# An antibody Fv against a SnoaL-like domain-containing protein

The surface this antibody Fv covers is a patch of helices and loops, with a little strand, on a SnoaL-like domain-containing protein from Pseudomonadota. It mixes charged and polar side chains with methionines, aromatic rings and a proline.

Target: MKELTRKMVDAVGDAFNANDIDEVMQYFAPNAIFDHAVGTEEHGVRFQGADVIRGVFSGLFEKVDNVHWETLACGIVANKAYCEYRRTAKHKDGTTEEYLSVDILTFKDGMIVHKDTYYKQRNA

Starting design: VH: QVQLQESGPGLVKPSETLSLTCTVSGFSVDKYFMHWVRQAPGKGLEWLGVIRGDWLEHYNTPFTSRLTISVDTSKNQFSLKLSSVTAADTAVYYCARLYSYTLDHWGQGTLVTVSS VL: EIVLTQSPDFQSVTPKEKVTITCRASQSVQSYLHWYQQKPDQSPKLLIKHASELQSGIPSRFSGSGSGTDFTLTINSLEAEDAATYYCQQSLELSLTFGQGTKLEIK

The two are predicted to dock like this:
Amino acid sequence: MKELTRKMVDAVGDAFNANDIDEVMQYFAPNAIFDHAVGTEEHGVRFQGADVIRGVFSGLFEKVDNVHWETLACGIVANKAYCEYRRTAKHKDGTTEEYLSVDILTFKDGMIVHKDTYYKQRNA
Amino acid sequence: QVQLQESGPGLVKPSETLSLTCTVSGFSVDKYFMHWVRQAPGKGLEWLGVIRGDWLEHYNTPFTSRLTISVDTSKNQFSLKLSSVTAADTAVYYCARLYSYTLDHWGQGTLVTVSS
Amino acid sequence: EIVLTQSPDFQSVTPKEKVTITCRASQSVQSYLHWYQQKPDQSPKLLIKHASELQSGIPSRFSGSGSGTDFTLTINSLEAEDAATYYCQQSLELSLTFGQGTKLEIK
Repeated sequence: MKELTRKMVDAVGDAFNANDIDEVMQYFAPNAIFDHAVGTEEHGVRFQGADVIRGVFSGLFEKVDNVHWETLACGIVANKAYCEYRRTAKHKDGTTEEYLSVDILTFKDGMIVHKDTYYKQRNA
Repeated sequence: QVQLQESGPGLVKPSETLSLTCTVSGFSVDKYFMHWVRQAPGKGLEWLGVIRGDWLEHYNTPFTSRLTISVDTSKNQFSLKLSSVTAADTAVYYCARLYSYTLDHWGQGTLVTVSS
Repeated sequence: EIVLTQSPDFQSVTPKEKVTITCRASQSVQSYLHWYQQKPDQSPKLLIKHASELQSGIPSRFSGSGSGTDFTLTINSLEAEDAATYYCQQSLELSLTFGQGTKLEIK
């Protein structure tokens, strides 16, 4: 496998910004883990496996008119990408949200094995 | 409308480089993980490697020193080069597309014979 | 590397019979085990995905079951056109690997 590159990380971002679940899921390993920013465990709510992760993001894309992650900064250390985003969403119920977030993406064999998400919660 | 078609020389001399191209239609080659698989006469399927875009590739361990997979997005094609071939490399070579963790579409296959 | 072992290697079968082919993985592949059919001089064709999901366009006489390390492909009421070689394949991790194949012939 070639070293993780900015092009690969940007391609993942483009898939999410297309709000296309089939394109997004091509980047997740079958046994990937998605750790949500909130939950009772130190890692938040843990979603284990590609099928579960597909359900989470499919659900998000069904609830929004769009959701977008604007890349503010991205750093790569070995097989990990540390990506800062401005996340905006327009929900179908007319509400909108915007907040800053960080994803730590761990890659193996060209696929995400761990997506670890942190965000600034604005609703106190 | 998803189609894949292998092309290349059917005969290659020992020690030379086997070179094949897969032309795809109905989808953009750089948007999917694209695979090469081969099958020696009378034998099973052997996975060779995968590419996505011009930045991501992975080869089956026995082939890491001899195999190169590349993509040409402008032609909607991806290619295989296998150097230093021997008679053991005689096989039908297939290109295939990965979708939802399965190889859902395959080319028709092309026989490459390695013979002096 | 995840090794897939199929049984049997070969089976001579009669039309209308139920046929069962097994695939055993050297370690768990969860549900990322798929089945392909290959007729003589043709490319492989996806039959069953994710252990048990029937691919679009495949007759309902084909079914798959299992998870982890032990998987089964079943053909209920075999038809003459089902004479082919069948392969299991795992996609849990790279390198992708195939079983050695099971050849079915009509008596």

HC and LC mark the binder's heavy and light chains, and residues without either label belong to the target. Numbering is sequential along each chain and follows no antibody scheme. All structures and outcomes here are computed, and none has been measured. Each candidate is made from, and compared with, the best design so far, called the reference.

## HC L98Q + HC Y99N + HC Y101L

What do these changes do to complex formation?

Prediction: Complex formation is strongly disfavoured. In the reference, HC Y101 hydrogen-bonds to the backbone of target M25 and F28 and rests against P30 and A50. HC Y99 hydrogen-bonds to D22, while HC L98 only grazes Q26. The candidate cannot be placed reliably on the target. Losing two tyrosines is a plausible cause, though no change is tested alone.

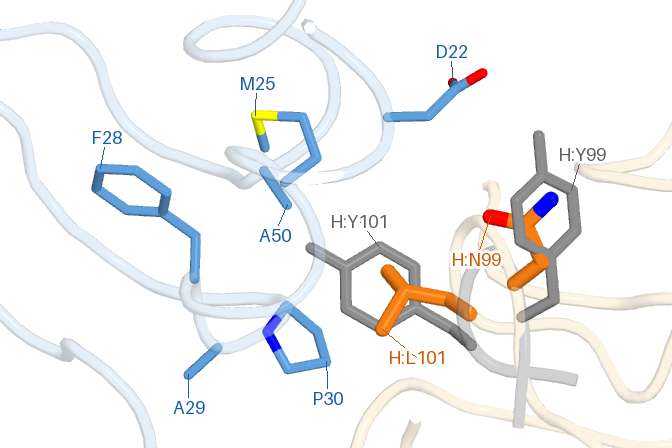
HC Y101L and HC Y99N near target D22, M25, F28 and P30, with old side chains in gray, new ones in orange and target residues in blue. The close-ups each come from a single predicted structure, whose polar contacts are dashed; the text counts only contacts that most of the models share.

## HC D54R + LC S31F

Is this candidate better, worse or the same as the reference for binding?

Prediction: Far worse. HC D54 forms a salt bridge with target K7 and a backbone hydrogen bond to K2, and LC S31 just reaches D51. No dependable binding arrangement emerges after the changes. Arginine may be repelled by the lysines, although the bulky phenylalanine could also contribute.

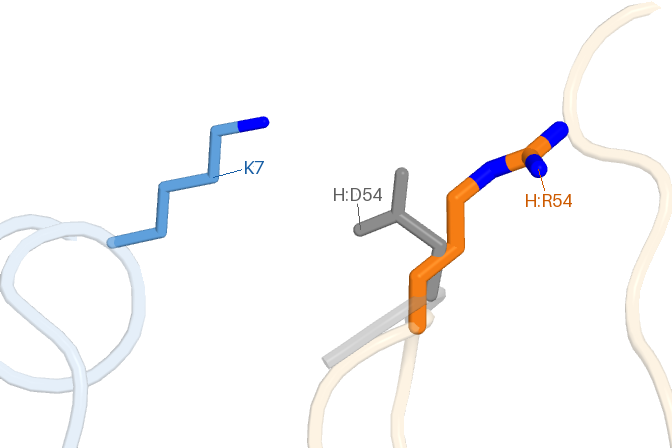
HC D54R beside target K7.

## HC R52Y

In what direction, if any, does this change move binding?

Prediction: Sharply downward. HC R52, in CDR-H2, lies against target Y27 and hydrogen-bonds to it. With tyrosine, the modelled complex becomes uncertain, suggesting that a rigid ring cannot replace arginine's flexible reach and hydrogen-bond donors.

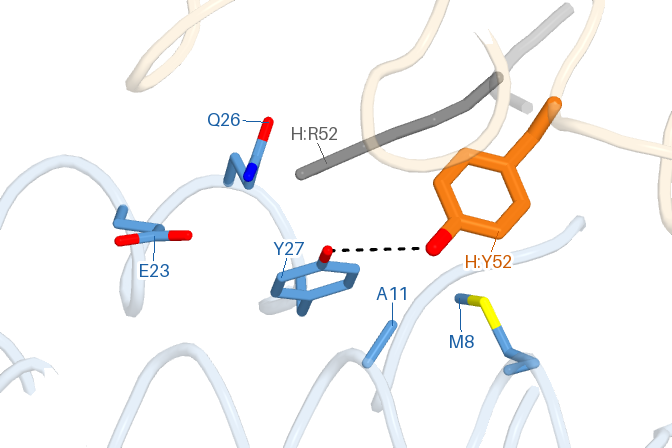
HC R52Y near target E23, Q26 and Y27.

## HC D54E + LC L94I

Is this pair affinity-enhancing, affinity-reducing or affinity-neutral?

Prediction: Affinity-enhancing, and the candidate becomes the reference. HC E54 keeps the backbone hydrogen bond to target K2 but loses the salt bridge with K7. LC I94 sits against D109, as leucine does. Nearby, HC R52 gains a hydrogen bond to the backbone of Q26, so the benefit may be indirect, and neither change can claim it alone.

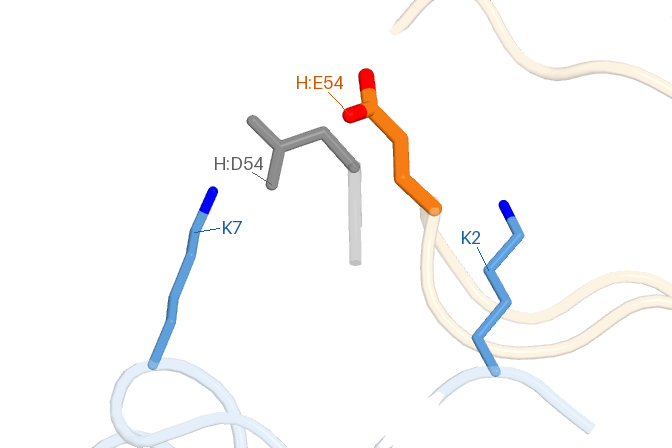
HC D54E with target K2 and K7.

## HC L56N + HC Y99P + LC Q30S

How does complex formation respond to these changes?

Prediction: It is heavily disfavoured. In the reference, HC L56 touches target M1 and D109, HC Y99 hydrogen-bonds to D22, and LC Q30 brushes N31. The candidate's structure is too uncertain to read new contacts from. Proline removes the tyrosine ring and may distort CDR-H3, but its effect cannot be separated from the others.

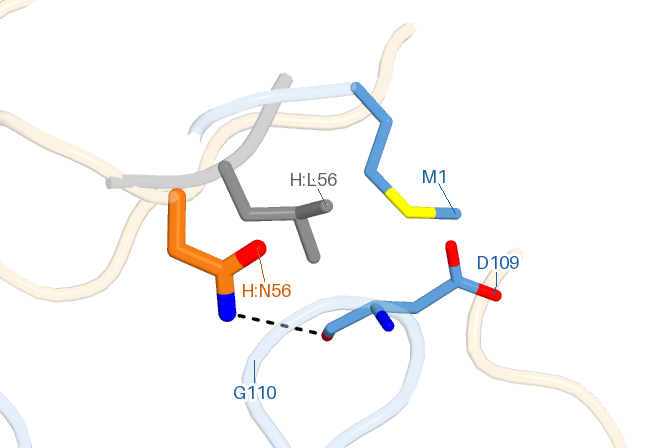
HC L56N beside target M1, D109 and G110.

## HC S100L

Does this candidate bind better than the reference, worse or the same?

Prediction: Far better, and the change is carried forward. Serine at this CDR-H3 position hardly reaches target Q26. Leucine packs against both D22 and Q26 and adds a backbone hydrogen bond to Q26. The larger side chain probably fills space along the helix. That appears to outweigh the loss of HC Y99's contacts with D22 and HC E54's hydrogen bond to K2.

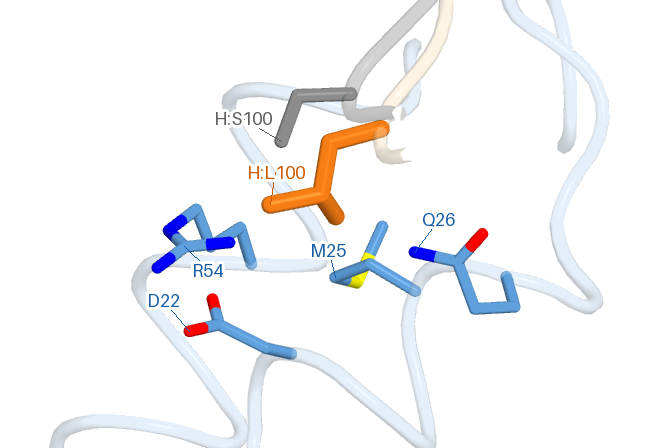
HC S100L among target D22, M25, Q26 and R54.

## HC W55F + LC L92Y

Which way, if either, does this pair shift binding?

Prediction: Neither; it stays about level, and the reference stands. Like tryptophan, HC F55 contacts target M8 and pairs its backbone with that of K2. LC Y92 turns a glancing contact with P30 and N31 into packing, and LC S31 and LC Y32 gain hydrogen bonds to D51. Losses may offset these gains: HC L100 stops packing against Q26, and LC Q30 loses a hydrogen bond to N31.

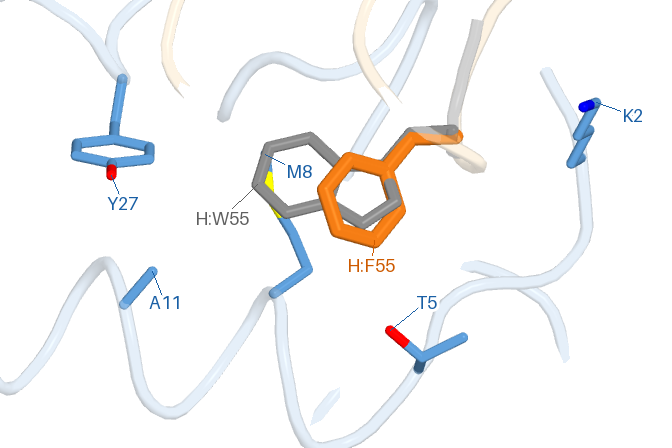
HC W55F near target K2, M8 and Y27.

## HC L98F + LC L92F

Do these changes enhance affinity, reduce it or leave it alone?

Prediction: They are roughly neutral and are not kept. HC F98 skims target Q26 just as leucine does, while LC F92 covers P30 and N31 more fully than leucine. LC Y32 gains a hydrogen bond to D51, but HC R52 loses its bond to Q26, apparently an even trade.

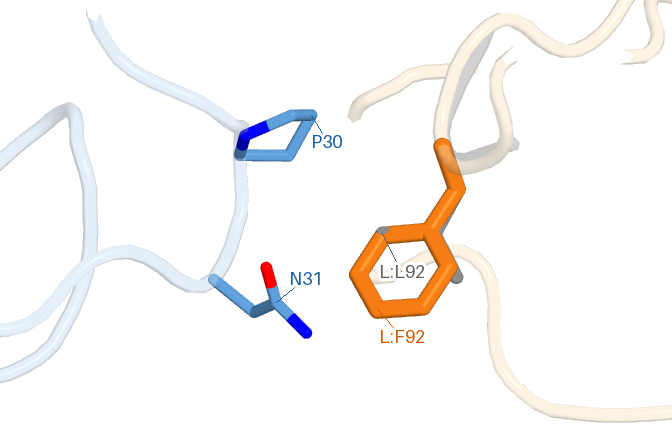
LC L92F beside target P30 and N31.

## HC W55F + LC Q30S + LC L92Y

What is the outcome for complex formation?

Prediction: It is essentially unaffected, so the reference stays. HC F55 retains contact with target M8 but lacks the backbone bond to K2. The shorter LC S30 gives up the hydrogen bond to N31, and LC Y92 settles against P30. HC Y32 and HC L100 also lose contacts with Q26. The contacts do not explain why these losses cost so little.

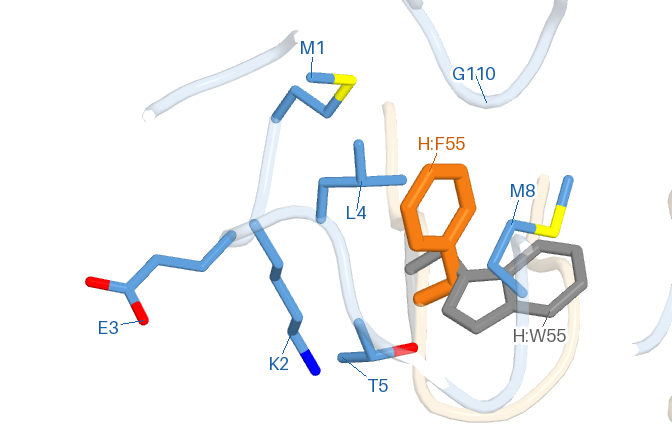
HC W55F with target M1, K2, M8 and G110.

## HC Y32H + HC W55F + LC L92Y

Is binding better, worse or the same with these changes?

Prediction: About the same, and none is adopted. HC Y32 packs against target Q26, whereas the smaller histidine scarcely meets it. HC F55 again keeps M8 without the bond to K2, and LC Y92 leans on P30. HC L100's contacts with Q26 and LC Q30's bond to N31 disappear without an evident penalty.

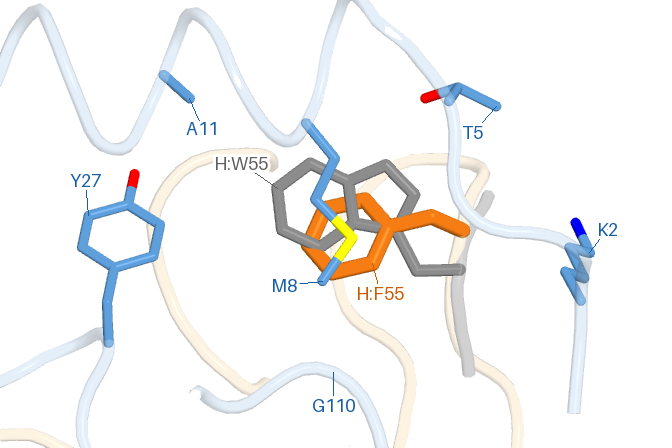
HC W55F among target K2, M8, Y27 and G110.

## HC W55F + HC L56G + HC H58K

In what direction, if any, do these CDR-H2 changes move binding?

Prediction: Upward, making this the new reference. HC H58 has no consistent target contact, but lysine reaches D109 and forms a salt bridge. HC G56 gives up leucine's contact with D109, and HC F55 touches Y27 and G110 as well as M8. HC F33 gains contact with M1, HC E57 trades its salt bridge with K2 for a backbone bond to M1, and HC L100 loses its backbone bond to Q26.

The new charge pair may help, and glycine may let the loop settle differently, but neither is isolated.

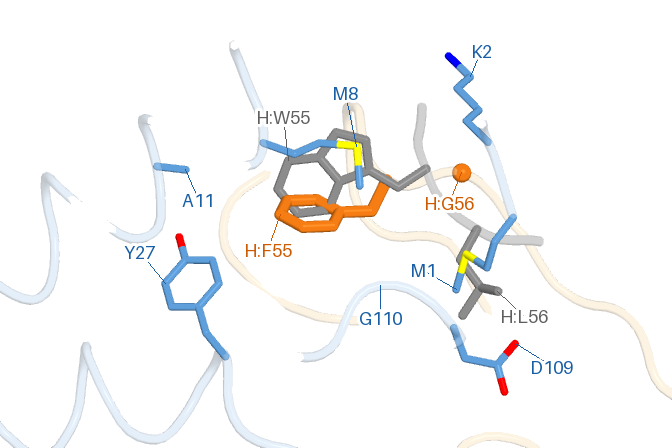
HC W55F and HC L56G near target M1, K2, M8, Y27 and D109.

## HC K31F + HC K58R + HC L98Y

Is this set affinity-enhancing, affinity-reducing or affinity-neutral?

Prediction: Affinity-reducing. HC K31 forms a salt bridge with target E23, while phenylalanine finds no lasting partner. HC R58 keeps the salt bridge with D109 but not the packing, and HC F33 loses M1. New contacts from HC Y98 to M111 and HC L100 to M25 seem insufficient to compensate. The missing charge pair is one plausible cause.

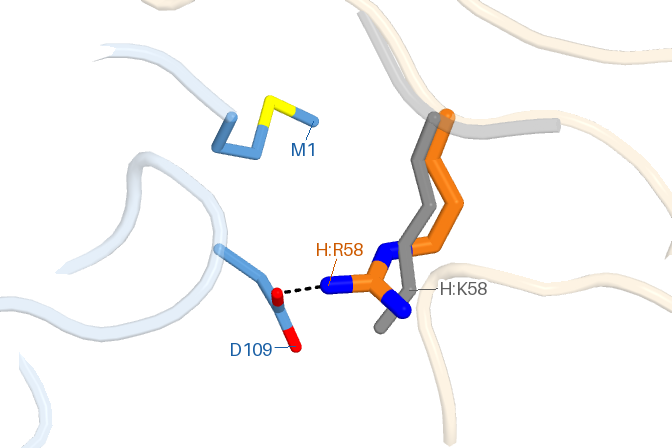
HC K58R with target M1 and D109.

## HC F55W

What does restoring tryptophan do to complex formation?

Prediction: It makes little difference, and phenylalanine stays. Both residues contact target M8, Y27 and G110 and keep the backbone bond to K2. Tryptophan also reaches F107, while HC K58 loses its packing against D109. Either ring seems adequate, which suggests that the earlier CDR-H2 gain owes more to HC L56G, HC H58K or both.

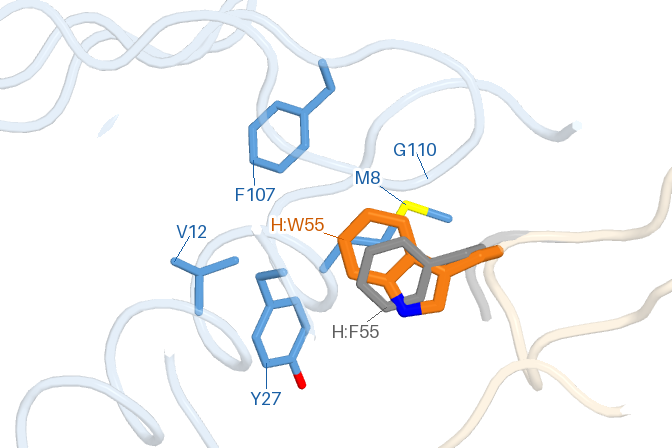
HC F55W among target M8, Y27, F107 and G110.

## HC E54D + HC L100S + LC I94L

With these starting residues restored, is binding better, worse or the same?

Prediction: Worse. HC D54 regains the salt bridge with target K7, and LC L94 still meets D109, but HC S100 loses leucine's packing against D22 and Q26. Elsewhere, LC Y32 gains a bond to the backbone of P30 and HC F33 loses M1. Given the effect of HC S100L alone, its reversal is the likeliest cause.

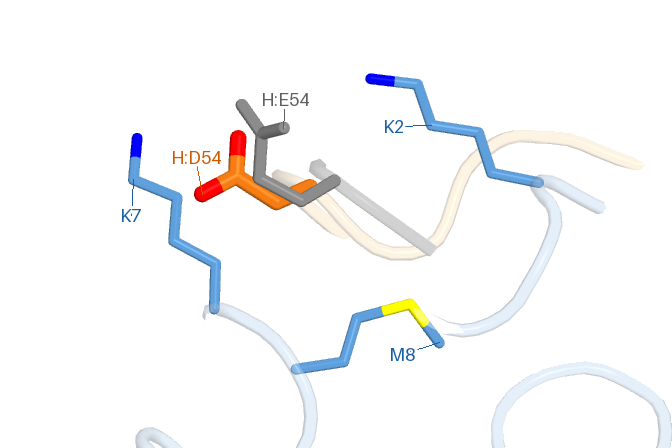
HC E54D beside target K2, K7 and M8.

## HC F33L + HC Y101N

Which way, if either, does binding move with this pair?

Prediction: Steeply downward. HC F33 lies against target M1, G110 and M111, whereas leucine only brushes the two methionines. HC N101 loses tyrosine's hydrogen bonds to the backbone of M25 and F28 and most of its contact with P30. HC R52 gains a bond to the backbone of G110, apparently too little to replace two rings. Either change could dominate.

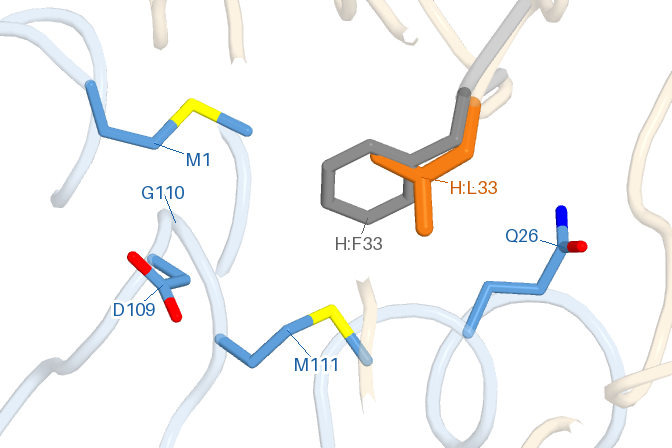
HC F33L near target M1, G110 and M111.

## HC R52T

Does this change enhance affinity, reduce it or leave it alone?

Prediction: It greatly reduces affinity. Arginine hydrogen-bonds to the backbone of target Q26 and lies along Y27, while threonine makes no stable contact, probably because it is too short. HC F55 picks up F107, and HC F33 loses M1. Since the large tyrosine also fares badly here, size alone seems unable to substitute for arginine.

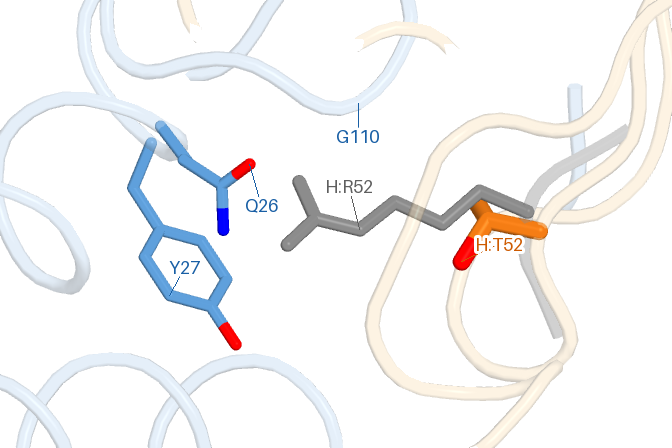
HC R52T with target Q26, Y27 and G110.

## What does this target want from a binder?

The best design carries HC D54E + HC W55F + HC L56G + HC H58K + HC S100L + LC L94I. It is predicted to bind far better than the start, with a confidently modelled interface.

Final design: VH: QVQLQESGPGLVKPSETLSLTCTVSGFSVDKYFMHWVRQAPGKGLEWLGVIRGEFGEKYNTPFTSRLTISVDTSKNQFSLKLSSVTAADTAVYYCARLYLYTLDHWGQGTLVTVSS VL: EIVLTQSPDFQSVTPKEKVTITCRASQSVQSYLHWYQQKPDQSPKLLIKHASELQSGIPSRFSGSGSGTDFTLTINSLEAEDAATYYCQQSLEISLTFGQGTKLEIK

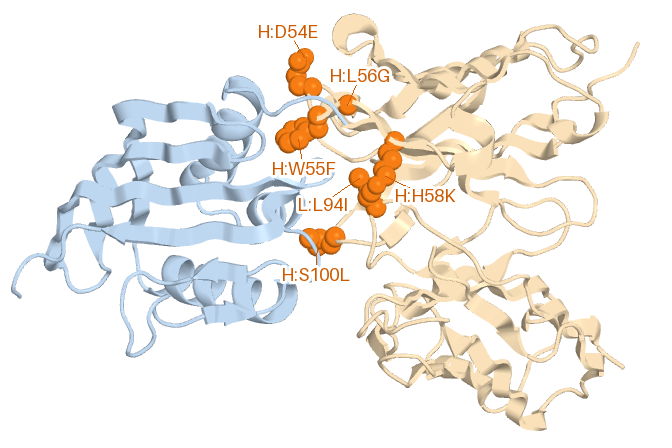
The whole final complex, with the target in pale blue, the binder in pale orange and side chains that differ from the start as orange spheres.

The predictions favour close coverage of the target from D22 to P30. The clearest evidence, from single changes, supports arginine at HC 52 against Q26 and Y27, and leucine over serine at HC 100 against D22 and Q26. At HC 55, either phenylalanine or tryptophan serves beside M8.

Combined changes give less direct support for HC Y101, which bonds to the target backbone, and HC F33, which covers M1 and M111. They also favour lysines at HC 31 and HC 58, facing E23 and D109, along with glycine at HC 56 and an acidic residue at HC 54 near K7. LC Y32 and LC I94 complete the interface at P30 and D109, while candidates with an aromatic ring at LC 92 show no net gain.

The predictions argue against replacing HC R52 or returning HC 100 to serine. More tentatively, they discourage shrinking HC F33 or HC Y101, putting proline or asparagine at HC 99, placing a positive charge at HC 54, and removing the one at HC 31.